A minibinder for a (+)-neomenthol dehydrogenase-like protein from Lythraceae

The binder covers a largely hydrophobic helix face and the neighboring β-strand edge of its target, a (+)-neomenthol dehydrogenase-like protein from Lythraceae.

Target sequence, possibly a single domain: MAEASTILTAQRYAVVTGANKGVGFEICRLLYMKGVTVILTSRDEKKGLEAVCRLKEELSQQGSASLAGVGEVLFHQLEVTDSASIGSLVEFIESQYGKLDILVNNAGISGIVMDGNAFRRAVERAGGWVSLLTIYPLL

Starting binder, 85 residues: QHLSALEVFYILVEAMLRYLEREGVSPEILEKLRELVREAREKGENEFMITVSDGSQRVELGARLIESEDGRYALTNYGNRIYRN

A model of the two together, with the target as the first chain:
Amino acid sequence: MAEASTILTAQRYAVVTGANKGVGFEICRLLYMKGVTVILTSRDEKKGLEAVCRLKEELSQQGSASLAGVGEVLFHQLEVTDSASIGSLVEFIESQYGKLDILVNNAGISGIVMDGNAFRRAVERAGGWVSLLTIYPLL
Amino acid sequence: QHLSALEVFYILVEAMLRYLEREGVSPEILEKLRELVREAREKGENEFMITVSDGSQRVELGARLIESEDGRYALTNYGNRIYRN
Repeated sequence: MAEASTILTAQRYAVVTGANKGVGFEICRLLYMKGVTVILTSRDEKKGLEAVCRLKEELSQQGSASLAGVGEVLFHQLEVTDSASIGSLVEFIESQYGKLDILVNNAGISGIVMDGNAFRRAVERAGGWVSLLTIYPLL
Repeated sequence: QHLSALEVFYILVEAMLRYLEREGVSPEILEKLRELVREAREKGENEFMITVSDGSQRVELGARLIESEDGRYALTNYGNRIYRN
């Protein structure tokens, strides 16, 4: 069964933007529980590091978290409208993993009223799809 | 760990629904949202913008999956929007 060994070694890597709280944080939790290695990103380094610590603590307290050690959760700073910030993340992913499988574009203004089209337009203005696709197509 | 792109897309959508519940969206709106999401999932939808209201709240739920030929993919959260009177 030569094909089984190839399948068993495939690790999946994900980036989640705006992930220090809210929907992004929950996405990181759910992906990690499925064995994905998750790069939790946020603009604010302190809040991002605190979020990673909080997620790991919550997962360890579940007692039967058999997924511990299958994947990882780690932090990397990312400002989605900043080319240098994007480049730093791309460099990290290339050096550490050599690929990226999943990109979750979740960054935005959370709250009662938020216009998703305004976020899309902001990404387009900052180098648009090309900047985000640079992260995405590297893998 | 054999997650398909569509499975991950609906993980994103579930996270969005949990956020809306935590933010106090009414049970009636949440039930309708979950019904519409279930219908979209059964049809294999990979993009939607769902709006539900009950006179005191209007809630929008939007997301999109973009899948490349080589199995990489991106998910876009348009946002969980709650409009209150």

Initially, the binder's first helix lays Val8, Ile11, Leu12 and Ala15 across a patch that includes target Ile27, Leu30, Leu31 and Ile102. Its third strand pairs with the backbone of target Asp101, Leu103 and Asn105. All structures and outcomes here are computed, and none has been checked by experiment. Each variant makes two binder replacements in the best design so far, and these carry forward only where stated.

1. What do p.Ser56Asp and p.Thr76Tyr do to the starting design? Prediction: They are predicted to be tolerated, leaving the rank about level. On the third strand, Tyr76 rests against target Asn105, which threonine only grazes, and binder Ile11 gains contact with target Ile27. Loop position 56 has no lasting contact either way. The added packing brings no evident benefit.

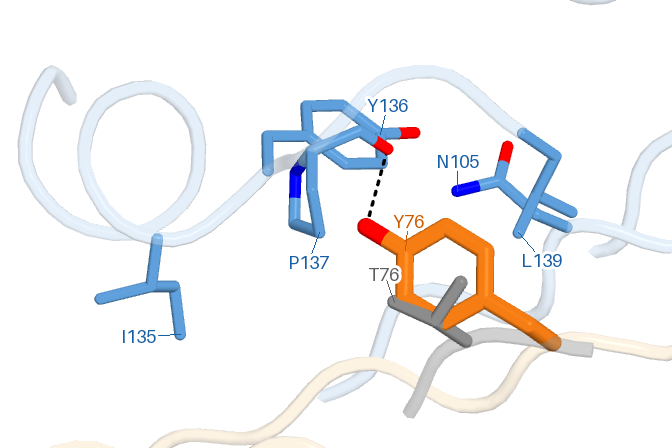
Replacement p.Thr76Tyr with target Asn105, Ile135 and Tyr136, showing the old side chain in gray, the new in orange and target residues in blue. Only one of the repeated predictions is pictured each time, with dashes for its possible hydrogen bonds; the description keeps to bonds found in a majority of the models.

2. How do p.Arg64Glu and p.Leu75Ile fare? Prediction: The variant ranks about the same. Position 64, on the second strand, has no steady partner with either charge. Ile75 gives up leucine's packing against target Val104 but keeps the backbone hydrogen bonds to target Leu103 and Asn105, which may matter more.

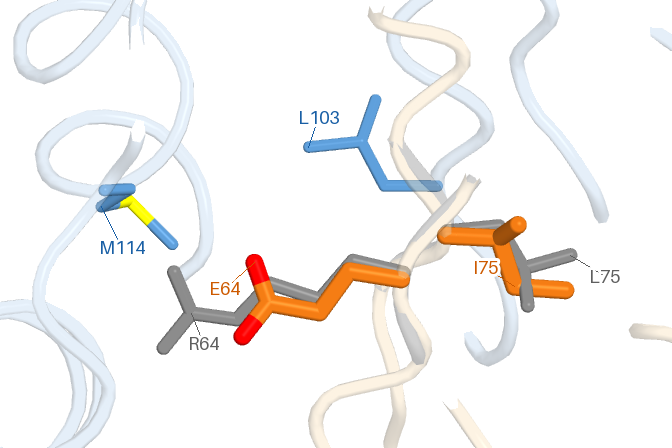
Replacements p.Leu75Ile and p.Arg64Glu with target Leu103 and Met114, the old binder overlaid on the new pose.

3. What follows from p.Val8Pro and p.Met16Tyr, both in the first helix? Prediction: The pair is predicted to diminish binding. The binder sits differently, with position 8 leaving target Leu31 and Ile102 for Leu133 and Ile135. Tyr16 presses on target Val23, which methionine only brushes. Proline lacks a backbone hydrogen-bond donor and may distort the helix.

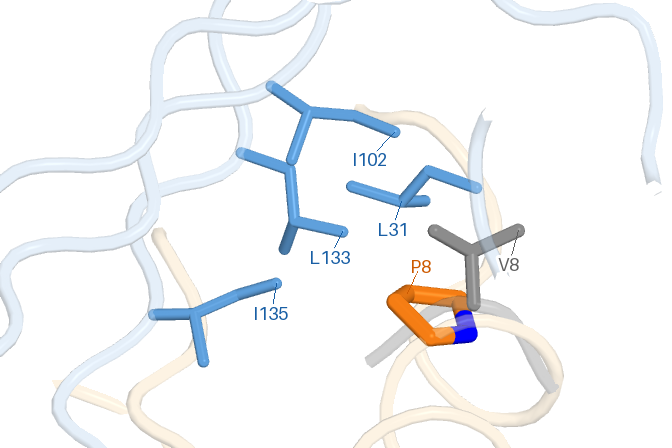
Replacement p.Val8Pro with target Leu31, Ile102, Leu133 and Ile135.

4. What is the effect of p.Ile11Lys and p.Ala74Leu? Prediction: There is a large predicted loss. Ile11 lies against target Leu30 and Lys34, whereas Lys11 brings a like charge close to that lysine. Leu74 keeps target Leu103 and adds Ile135, but the binder shifts and its Arg18 loses a salt bridge to target Glu26. Repulsion and lost hydrophobic packing are plausible causes.

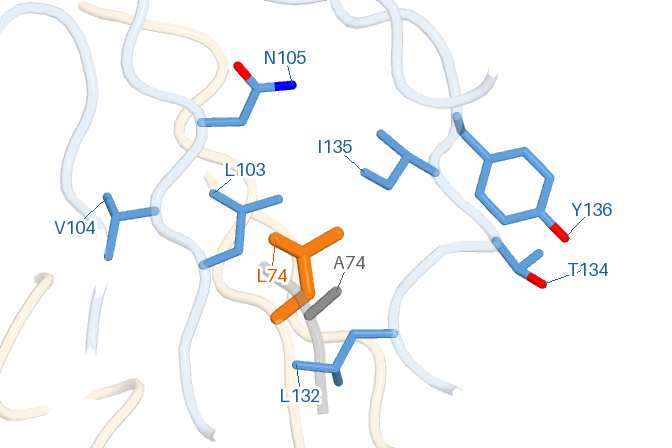
Replacement p.Ala74Leu with target Leu103, Val104, Asn105 and Ile135.

5. How do p.Gln1Asn and p.Arg18Leu compare? Prediction: They are computed to be neutral. In a different pose, position 1 exchanges a faint touch on target Lys34 for a backbone hydrogen bond with target Arg12. Leu18 forfeits the salt bridge but lies against target Glu26 and Leu30, suggesting that other contacts can compensate.

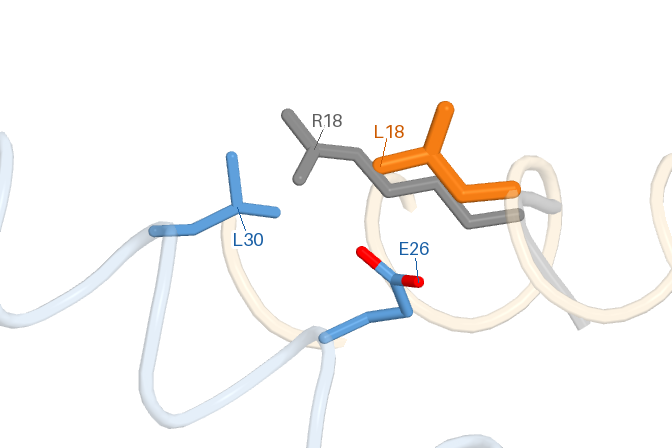
Replacement p.Arg18Leu with target Glu26 and Leu30, the old binder overlaid on the new pose.

6. What happens with p.Leu3Arg and p.Ile11Pro? Prediction: The variant ranks worse. Loop residue 3 trades packing against target Lys34 for a positive charge beside it, and Pro11 scarcely reaches target Leu30 and Lys34. Repulsion and a disturbed helix could both contribute.

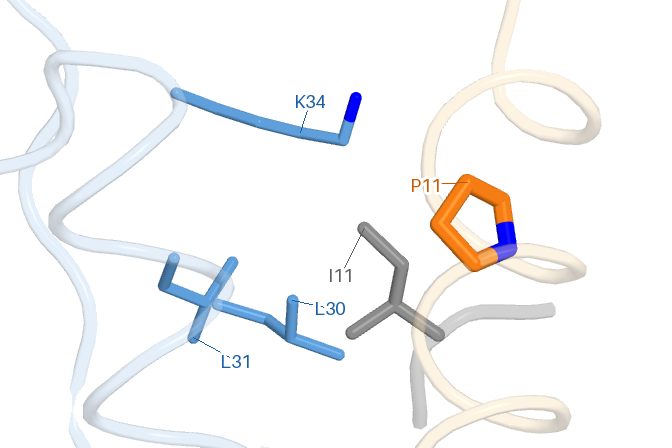
Replacement p.Ile11Pro with target Leu30, Leu31 and Lys34.

7. Where do p.Ala15Val and p.Arg81Tyr leave the design? Prediction: They are computed to be unfavorable. Val15 adds target Val23 and Leu30 to alanine's partners, Glu26 and Ile27, while position 81 on the fourth strand stays marginal. The binder shifts, parting its Val8 from target Ile102 and breaking its Arg18 salt bridge. Valine's bulk may nudge the helix aside.

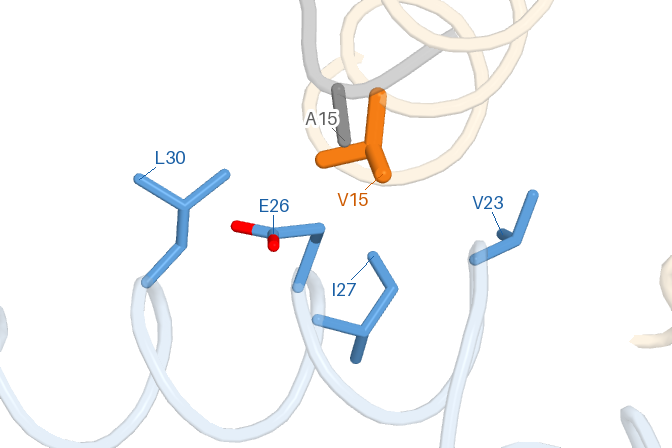
Replacement p.Ala15Val with target Val23, Glu26, Ile27 and Leu30.

8. What comes of p.Ile11Leu and p.Gly71Leu? Prediction: The result is a predicted loss. Leu11 retains target Leu30 and Lys34, while loop position 71 skims target Leu133 instead of Arg12. Binder Tyr73 loses its backbone hydrogen bonds to target Asp101 and Leu103, so removing the nearby flexible glycine may upset strand pairing.

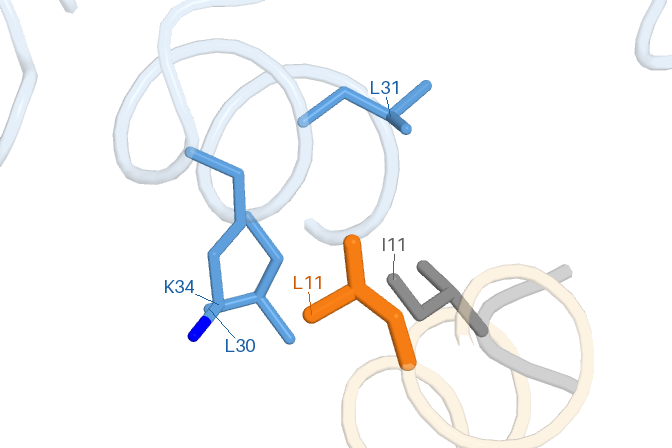
Replacement p.Ile11Leu with target Leu30, Leu31 and Lys34.

9. How does the design respond to p.Glu67Tyr and p.Ala74Val? Prediction: The pair is predicted to boost binding, and both carry forward. Val74 keeps target Leu103 and adds Leu133, while position 67 on the second strand still has no steady partner. Valine suits β-strands and hydrophobic neighbors, which may explain the gain despite a shift that breaks the binder's Arg18 salt bridge.

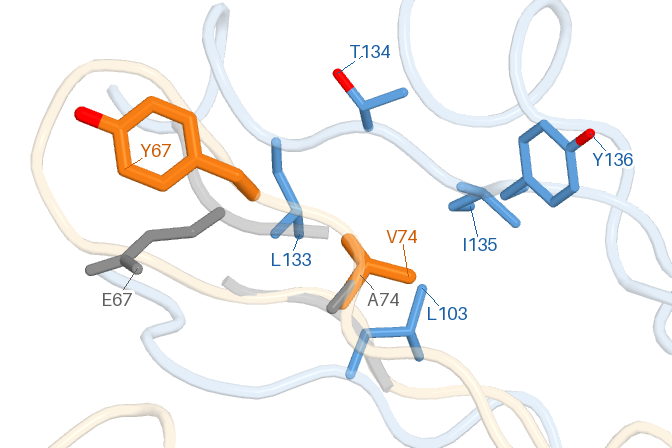
Replacements p.Ala74Val and p.Glu67Tyr with target Leu103, Leu133 and Ile135, the old binder overlaid on the new pose.

10. What do p.Arg64Gln and p.Asn77Phe bring? Prediction: They are predicted to be highly damaging. In the best design so far, Arg64 leans on target Tyr136, a contact glutamine loses. On the third strand, Phe77 exchanges a hydrogen bond with target Asn106 for packing against target Ile27 and Val104. The binder shifts, perhaps to accommodate the ring.

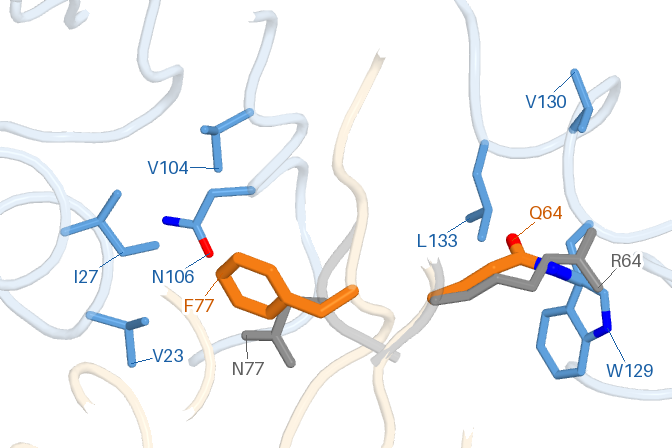
Replacements p.Asn77Phe and p.Arg64Gln with target Ile27, Val104 and Asn106, the old binder overlaid on the new pose.

11. How do p.Glu14Gln and p.Arg64Glu rank? Prediction: Together they rank worse. Helix position 14 stays against target Leu30, but position 64 loses target Tyr136. The same p.Arg64Glu replacement is tolerated in variant 2, possibly because arginine has no contact to lose there.

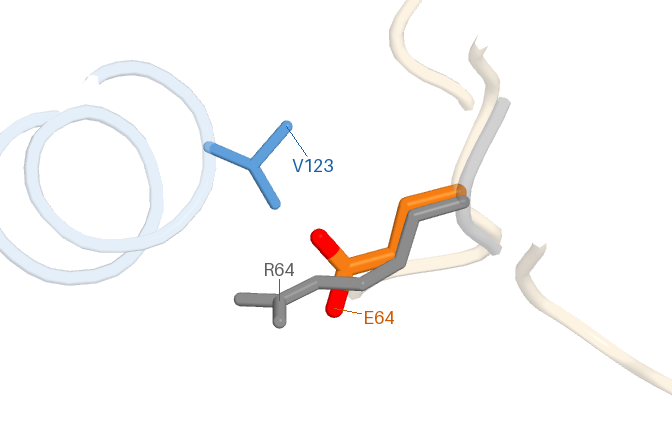
Replacement p.Arg64Glu with target Val123, the old binder overlaid on the new pose.

12. What results from p.Tyr78Phe and p.Asn80Gln? Prediction: The combination is computed to be unfavorable. Strand position 78 loses its glancing contact with target Leu138, and loop position 80 loosens from target Val23. Backbone bonding to target Leu103 passes from binder Tyr73 to Val74, suggesting that even conservative replacements can disturb strand alignment.

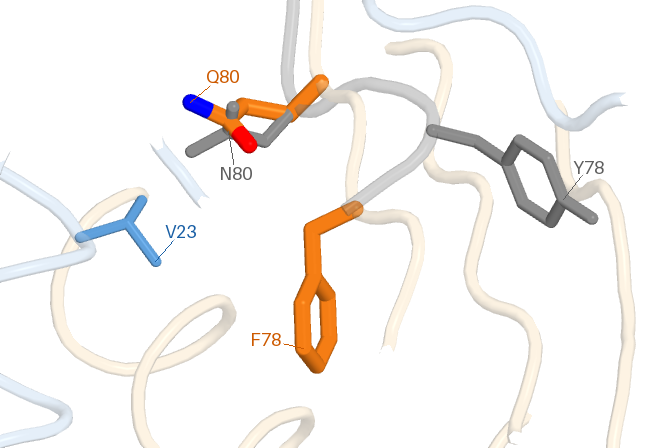
Replacements p.Tyr78Phe and p.Asn80Gln with target Val23, the old binder overlaid on the new pose.

13. What is expected of p.Leu3Pro and p.Glu14Asp? Prediction: They are predicted to diminish binding. Where Leu3 rests on target Lys34, proline only brushes it and target Arg12 and Val36. Asp14 no longer holds target Leu30. Both new side chains may lack the necessary reach.

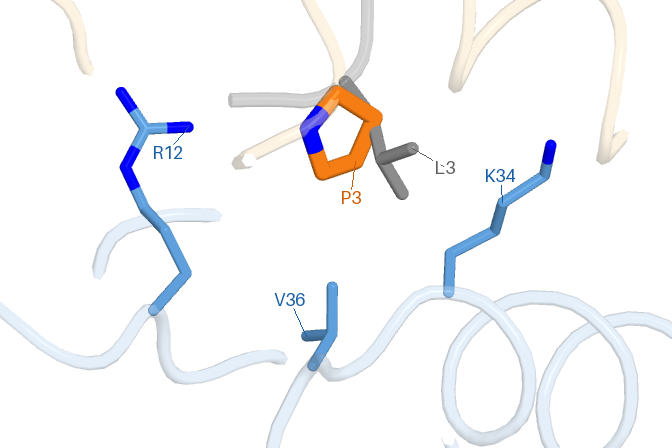
Replacement p.Leu3Pro with target Arg12, Lys34 and Val36.

14. How do p.Leu3Val and p.Leu12Phe affect the design? Prediction: The variant ranks far worse. Val3 makes only light contact with target Lys34 and Arg12, and position 12 moves from target Ile27 to Val104. Binder Val8, Ile11 and Glu14 lose target Ile102, Leu31 and Leu30, respectively, as though the larger ring levers the helix away.

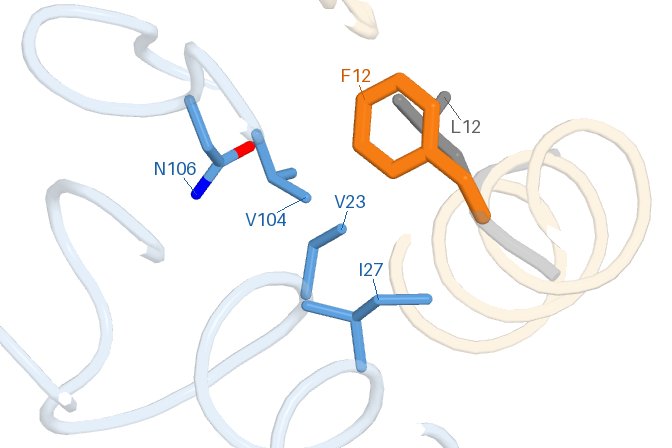
Replacement p.Leu12Phe with target Val23, Ile27, Val104 and Asn106, the old binder overlaid on the new pose.

15. What follows from p.Ile11Lys and p.Asp70Leu? Prediction: The predicted loss is large. Beforehand, Ile11 contacts target Leu30, Leu31 and Lys34, while loop residue Asp70 has no steady partner. The variant cannot be placed reliably, so its contacts offer no explanation. Alongside variant 4, it suggests that lysine suits this patch poorly.

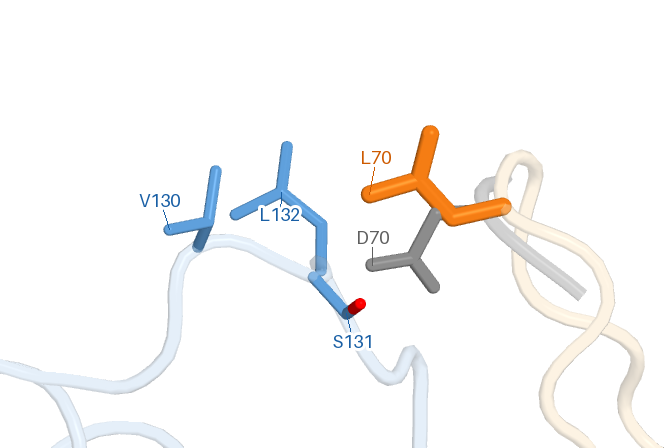
Replacement p.Asp70Leu with target Val130, Ser131 and Leu132.

16. What happens with p.Ala5Pro and p.Asn80Pro? Prediction: They are predicted to be advantageous, and both are kept. Position 5, at the start of the first helix, still lacks a steady contact. Pro80 meets target Val23 as asparagine does, and binder Arg18 regains its salt bridge to target Glu26. Prolines at a helix start and in a loop may steady the binder's shape.

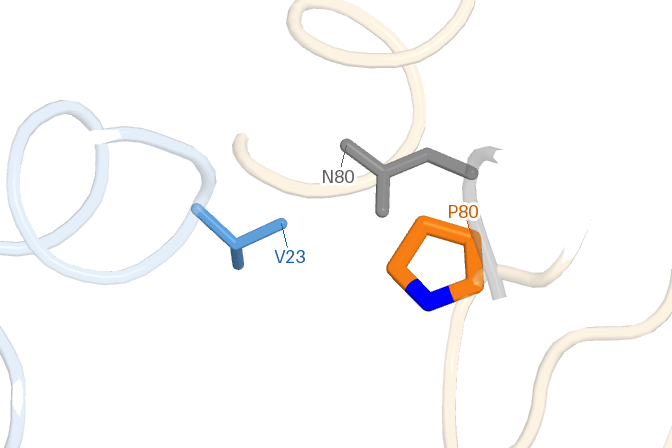
Replacement p.Asn80Pro with target Val23.

17. How do p.Val8Leu and p.Ile11Leu fare? Prediction: They give a predicted gain, and both carry forward. Position 8 keeps target Ile102, and position 11 keeps target Leu30, Leu31 and Lys34. Binder Leu3 and Tyr73 lose hydrogen bonds to target Arg12, so the contacts do not explain the gain. Leucine may fit more snugly or favor the helix, which hints that p.Gly71Leu is the liability in variant 8.

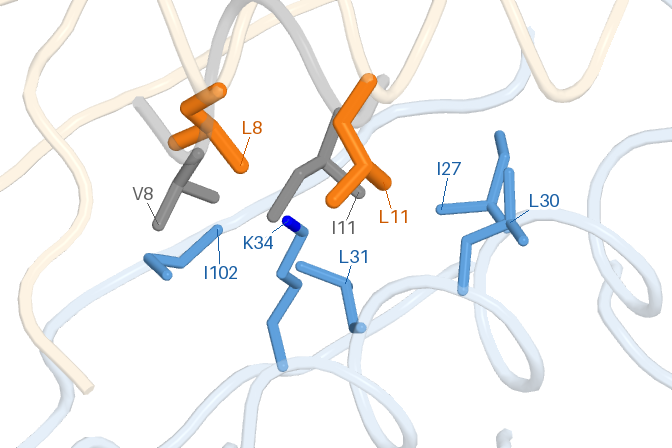
Replacements p.Ile11Leu and p.Val8Leu with target Ile27, Leu30, Leu31, Lys34 and Ile102.

Variant 17 is the best overall and ranks far better than the start, with a confidently predicted interface. It carries p.Ala5Pro, p.Val8Leu, p.Ile11Leu, p.Glu67Tyr, p.Ala74Val and p.Asn80Pro.

Final binder: QHLSPLELFYLLVEAMLRYLEREGVSPEILEKLRELVREAREKGENEFMITVSDGSQRVELGARLIYSEDGRYVLTNYGPRIYRN

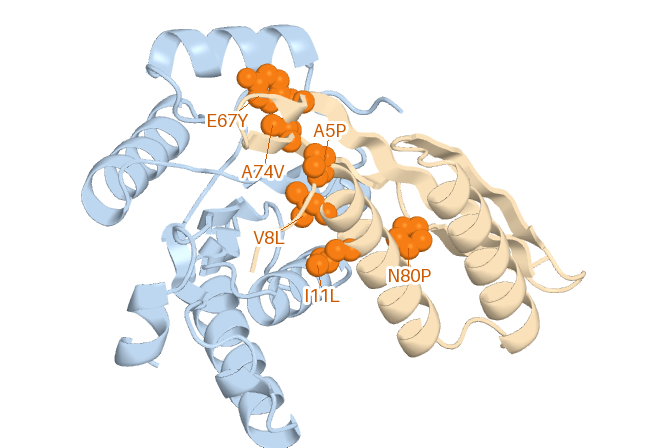
The whole final complex, with the target in pale blue, the binder in pale orange and side chains that differ from the start as orange spheres.

Because replacements come in pairs, what this target wants at any single position is an inference. The predictions favor a hydrophobic helix face: binder Leu8 on target Ile102, Leu11 on target Leu30, Leu31 and Lys34, and Leu12 and a small Ala15 on target Ile27. Around it, they favor side chains with enough reach, binder Leu3 for target Lys34 and Glu14 for target Leu30. The binder's Arg18 salt bridge appears dispensable, and its Arg22 pairs with target Glu26 in the final model.

The predictions also favor intact backbone pairing of binder Tyr73 and Leu75 with target Asp101, Leu103 and Asn105. In the final model, the binder supports this with hydrophobic Val74 against target Leu103, Met114 and Phe119, polar Asn77 bonded to target Asn106, and Pro80 on target Val23.

On the binder, the predictions disfavor variants with positive charge at 3 or 11, proline at 3, 8 or 11, extra bulk at 12, 15, 71 or 77, or loss of Arg64 where it touches the target.